# Designing a minibinder for Clostridium acetobutylicum holo-[acyl-carrier-protein] synthase

Target sequence: MIKGVGVDIIEINRVKNAIDRNYKFIEKLFSRREIAYIKAEKTKAQYIAGRFSAKEAVSKALGTGFRGFSFKNIEIHKDDLGKPIVVLNGGARAIAEGYGKYQVQLSISHDREKAIAYAVLEVF

Starting binder, 76 residues: MSRSFEDLSPEEQAEVFAAESLRAAREPGVTERQIRLLERAAGAVLGEPEGDDVPTEEEMAEARRLAREIEERARR

The two are predicted to dock like this:
Amino acid sequence: MIKGVGVDIIEINRVKNAIDRNYKFIEKLFSRREIAYIKAEKTKAQYIAGRFSAKEAVSKALGTGFRGFSFKNIEIHKDDLGKPIVVLNGGARAIAEGYGKYQVQLSISHDREKAIAYAVLEVF
Amino acid sequence: MSRSFEDLSPEEQAEVFAAESLRAAREPGVTERQIRLLERAAGAVLGEPEGDDVPTEEEMAEARRLAREIEERARR
């Protein structure tokens, strides 16, 4: 069944300005593995905006926001085709597993100005 | 289990400040100075202040209050 849904939208320039002021700022929100993905991207601000929105959307779908776990506990990886996939760790995984067997579906989209992410928590 | 901000590790506190600075642009009444304060606080809690721009103790208290207010609004 669908246990929760979450959506988030952010202005890409908001992220760009934060990066331009201090790139280490972004490292506070992303795991070491996610930072490796970011370093490989040509359009870093757009990519980061999408992943930030994705973490927000997933946290909303979990029904708790970021209570009891870190942004780094929701990792956005990608498969061989570049499709984003969600990996939950730590407190985020504990919350999802507390509902039972689960799957998180994620979609990220953007234009020149904004990134949007949509997440669905399914429980079986 | 709910944790207060003071119980968070420095790394967790930095994450809260960083996340709230990005969220703040969507909140009515939050100024650019307040957004910058949240960003400065994120570095400061890790001992990584941005150049000579080290927040005072009063500014850190303001950052903590602001982060809590933004989080509480998000709960509604």

The site on this synthase is mostly helical. Its hydrophobic residues, including I10, F25, L29, F52 and F71, lie among charged ones such as D8, R14, R21, K28 and E56. The binder meets it mainly with the first two of its three helices.

All structures and binding effects described here are predictions, not measurements. Each round mutates the working design, the best binder so far, and is compared with it.

## Helices 1 and 2 along the target's helical face

What does G43H do in binder helix 2? It scores below the working design. The glycine only grazes target K28, and the histidine variant cannot be placed reliably, so contacts do not explain the decline.

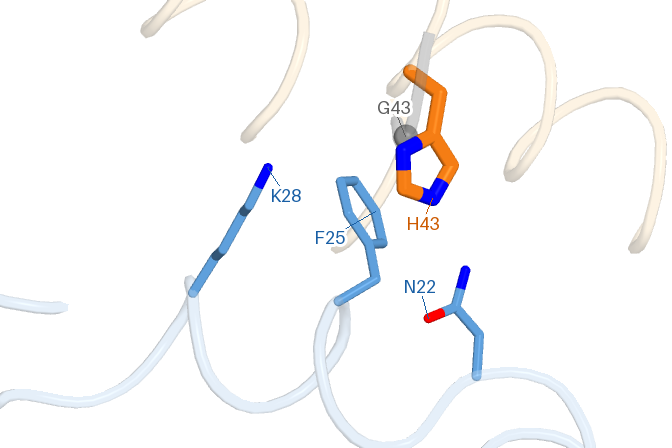
G43H beside target N22, F25 and K28, with the old side chain gray, the new one orange and target residues blue. In every panel, a dashed line is a polar contact in that particular model; only those that persist from model to model count as bonds in the text.

How do E15W and L22Y in helix 1 fare with R75E in helix 3? They come out far behind in the prediction, with no dependable pose. Binder E15 hydrogen-bonds to target S70 and the F71 backbone, while L22 nestles among target I10, R14, V15, F25 and F52. Larger aromatics may crowd these places, outweighing any relief from reversing R75's charge near target R67, but no mutation is tested alone.

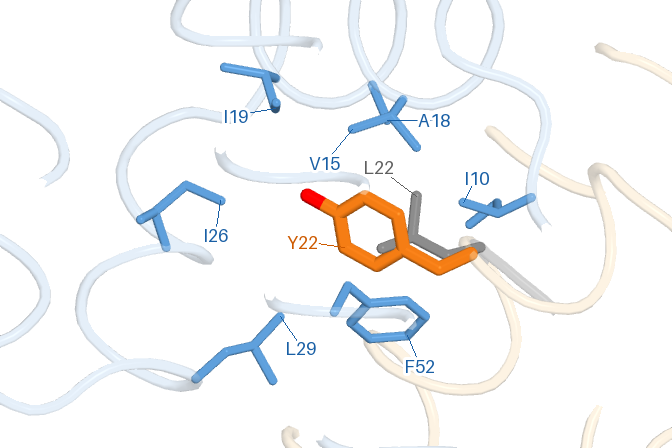
L22Y among target I10, V15, L29 and F52.

What follows from A19G, R23Q and A25G in helix 1? The variant underperforms in silico, and its placement is uncertain. The mutations remove A19's methyl from target F52 and F71, A25's methyl from target R14, and the charge that pairs R23 with target E56. Glycines may also loosen the helix.

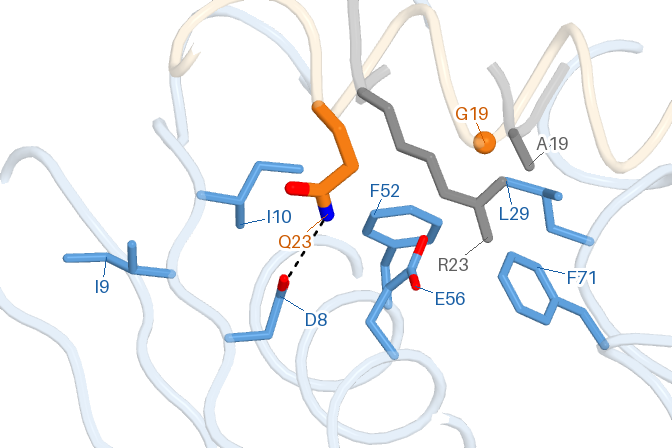
R23Q and A19G near target F52, E56 and F71.

Where do E11R, G43L and E62N, one in each helix, leave the design? It is inferior by the score and has no settled pose. Neither glutamate has a steady target partner, and G43 only brushes target K28, so the original contacts offer little explanation.

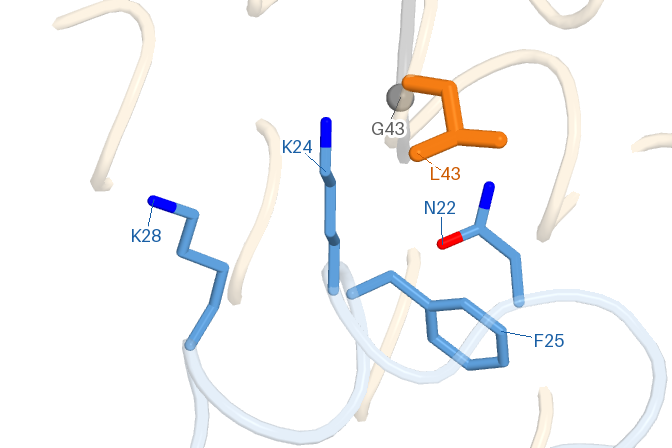
G43L beside target N22, K24, F25 and K28.

What happens with R36M and A42D in helix 2, plus E48R in the following loop? The modelled interface deteriorates sharply, leaving no trustworthy pose. Methionine removes a like-charge pairing with target R21, but aspartate puts a charge where A42 rests against target K28. Arginine also brings positive charge toward target K24 and K28, which E48 skims. Either new charge could be costly.

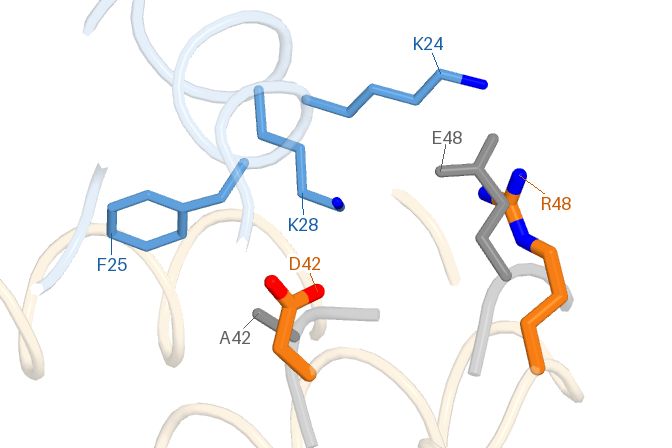
A42D and E48R near target K24, F25 and K28.

## The edges of the interface

How does the combination of A14Y, E50Y and R75Q perform? It scores below the working design and does not dock convincingly. Originally, binder A14 in helix 1 touches target K28, loop residue E50 touches target N22, and R75 lies against target R67. The tyrosines may be too bulky, though the mutations cannot be judged separately.

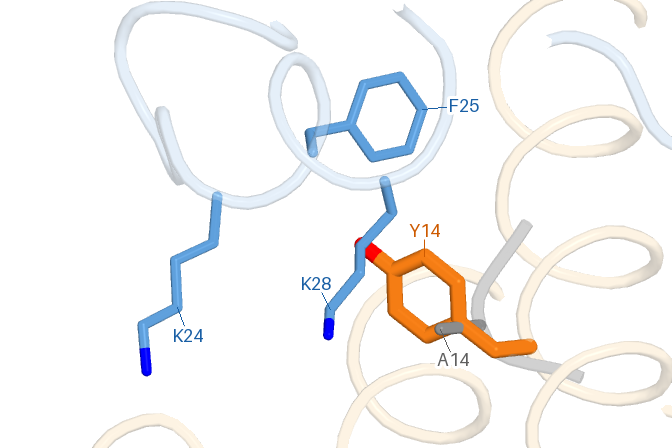
A14Y near target K24, F25 and K28.

What is the effect of I35A in helix 2? The variant falls far behind in the prediction and loses a reliable pose. I35 makes only glancing contact with target R14, too little to explain so large a drop. It may instead help hold the binder's own helices together.

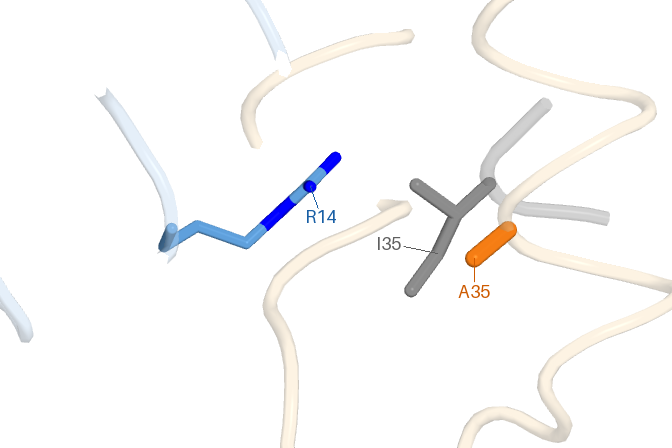
I35A near target R14, with the variant overlaid on the earlier design's pose.

And what of I35E together with E11R and E50L? This set is far inferior by the score, with its position unresolved. Glutamate could in principle pair with target R14, but it removes the same hydrophobic side chain as I35A. That shared loss is a plausible cause, although E11R and the leucine replacing E50 beside target N22 may contribute.

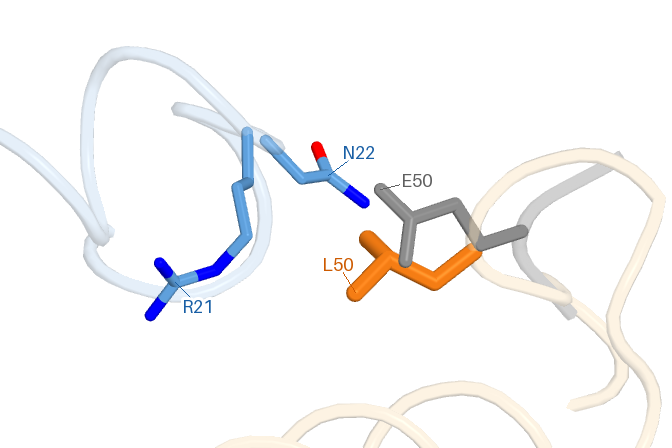
E50L near target R21 and N22.

Does E11S alone, in helix 1, change anything? It underperforms in silico and gives no clear pose. Binder E11 has no lasting contact in the working design, so no lost bond accounts for this. Its negative charge may still suit a site rich in lysine and arginine.

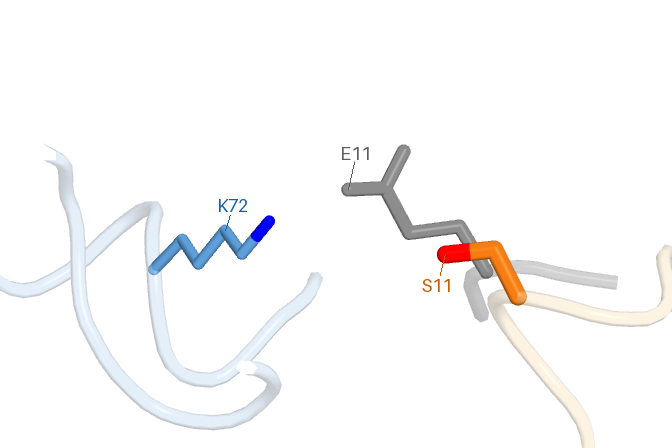
E11S near target K72.

## Around target K28 and F25

What does L46Q do in helix 2? The modelled interface improves greatly, and this variant becomes the working design. Leucine simply leans on target K28, whereas glutamine hydrogen-bonds to it. An amide can accept a bond from the lysine's charged tip, which probably suits this spot better than a purely hydrocarbon side chain. Elsewhere, binder E48 gains a hydrogen bond to target N22 and contact with K24, and binder R23 packs against target E56.

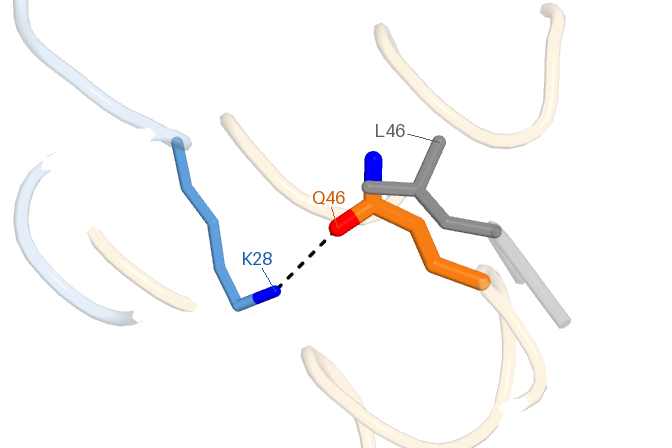
L46Q beside target K28.

With Q46 in place, how do A19V, G43H and E71R fare? Together they outperform the working design in silico, and all three are carried forward. In helix 1, A19 now touches only target F71, while the larger valine also reaches L29 and F52. In helix 2, H43 hydrogen-bonds to target N22 and lies against N22, K24, F25 and K28, as binder E48 gives up its own bond to N22. In helix 3, R71 bonds to the backbone of target F66, where glutamate had no steady partner.

No single mutation can take the credit. G43H alone lowered the score earlier, so it may depend on Q46 or its companions here, or their gains may mask its cost.

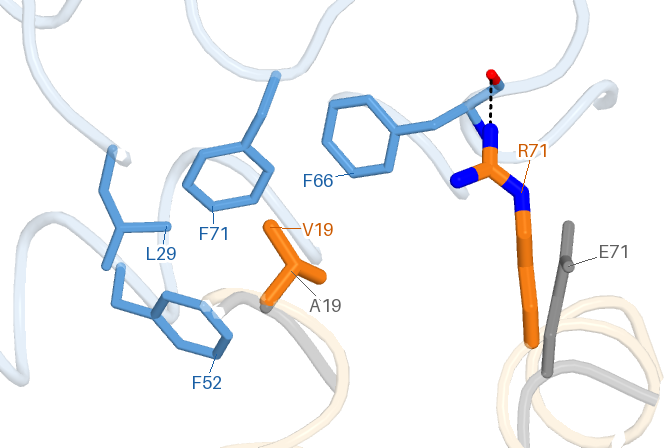
A19V and E71R with target L29, F52, F66 and F71.

What comes of E39Q in helix 2? It scores below the working design. Glutamate forms a salt bridge with target R21 and packs against target A18 and F25, while the similarly sized but neutral glutamine only brushes them. The charge therefore seems to hold this side chain in place. Farther away, binder V19 loses target F52, and binder R71 loses its bond to the F66 backbone.

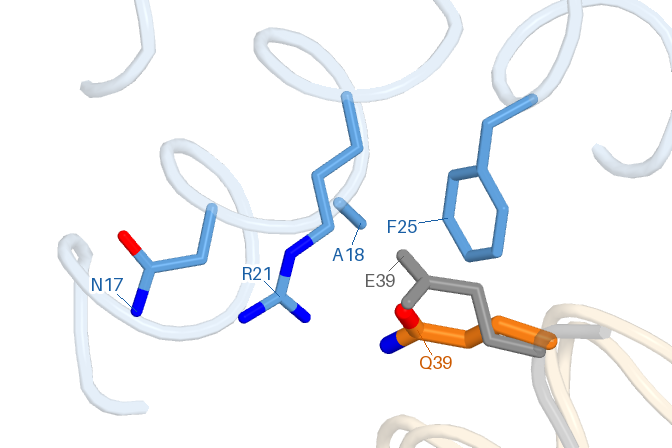
E39Q near target N17, A18, R21 and F25.

## Helix 1 from target F71 to R14

How does E15L fare in helix 1? It comes out far behind in the prediction, with no reliable placement. Binder E15 lies against target S70 and F71 and hydrogen-bonds to the F71 backbone. Leucine cannot make that bond and may leave the backbone group without a polar partner.

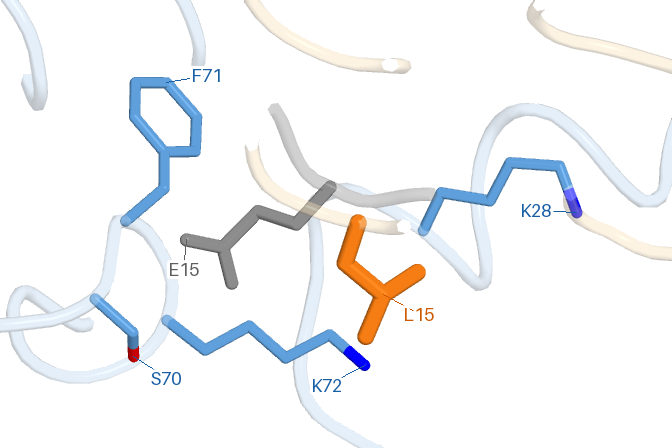
E15L near target S70, F71 and K72, with the variant overlaid on the earlier design's pose.

What about E15G with R23Q and A25V? The result is inferior by the score. Glycine also gives up the F71 backbone bond and just skims target K28 and L29. Q23 touches target F52 and E56 but lacks the salt bridge, while V25 rests on target R14 as alanine did. Binder V19, A42 and R71 lose contacts with target L29, K28 and F66, respectively. The missing polar bonds are plausible causes, but the mutations are not separated.

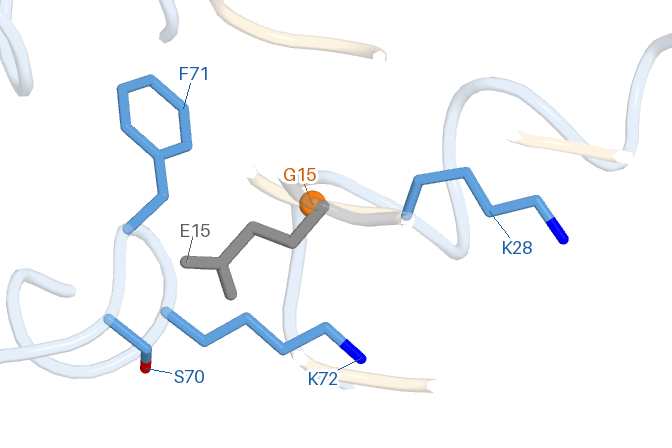
E15G near target K28, S70, F71 and K72.

What do E11P, A14R and R23E do to helix 1? The variant underperforms badly in silico, and its pose is indeterminate. Binder E11 by now forms a salt bridge with target K72, which proline cannot keep. Arginine replaces the small A14 beside positive target K28, and R23E turns attraction to target E56 into likely repulsion. Each could contribute.

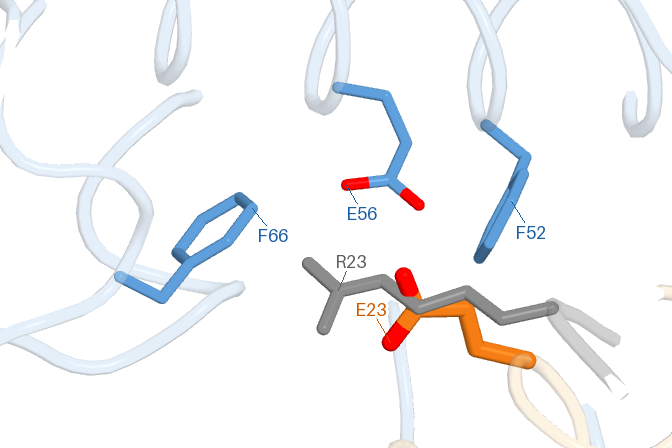
R23E near target F52, E56 and F66, with the variant overlaid on the earlier design's pose.

How does A25E in helix 1 combine with A41I and A42V in helix 2? The modelled interface deteriorates severely, and no pose is well supported. Binder A25 and A42 sit against target R14 and K28, while A41 has no steady target contact. Larger side chains may not fit, even a glutamate that could complement R14, and the branched isoleucine and valine may strain helix 2.

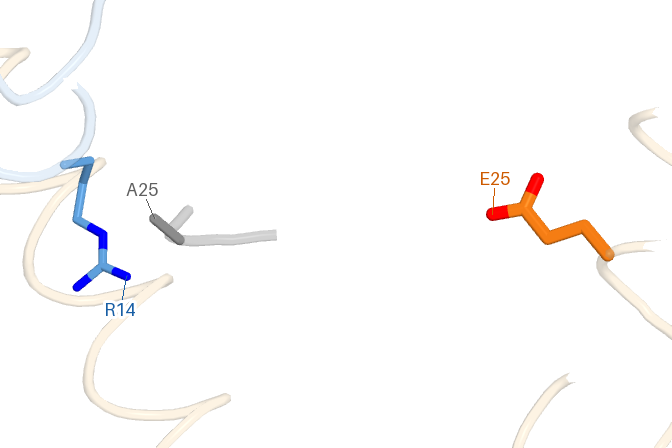
A25E near target R14, with the variant overlaid on the earlier design's pose.

## What the target wants from a binder

The best design carries A19V, G43H, L46Q and E71R. It scores far above the start and has a confidently predicted interface.

Final sequence: MSRSFEDLSPEEQAEVFAVESLRAAREPGVTERQIRLLERAAHAVQGEPEGDDVPTEEEMAEARRLAREIRERARR

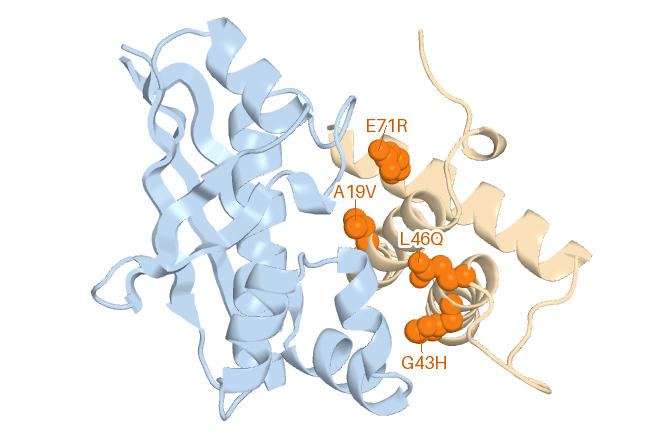
The final complex, with the target pale blue, the binder pale orange and side chains that differ from the start as orange spheres.

The predictions favor a hydrophobic core on binder helix 1, with A18, V19 and L22 covering target I10, F25, L29, F52 and F71. Around it, they favor matched polar partners. The clearest evidence, from single mutations, supports binder Q46 at target K28, E15 at the F71 backbone and E39 at R21.

The final model also pairs binder E11 with target K72, R23 with E56, R26 with D8, E32 with R14 and E48 with K28. Binder H43 at target N22 and R71 at the F66 backbone are supported only in combination with V19, on a design that already has Q46.

The predictions argue against replacing binder E15 with a hydrophobic residue, neutralizing E39 or trimming I35, despite its light contact. More tentatively, since these mutations came in groups, they favor keeping binder positions 14, 25 and 42 small, avoiding an aromatic at 22 and retaining the positive charge at 23.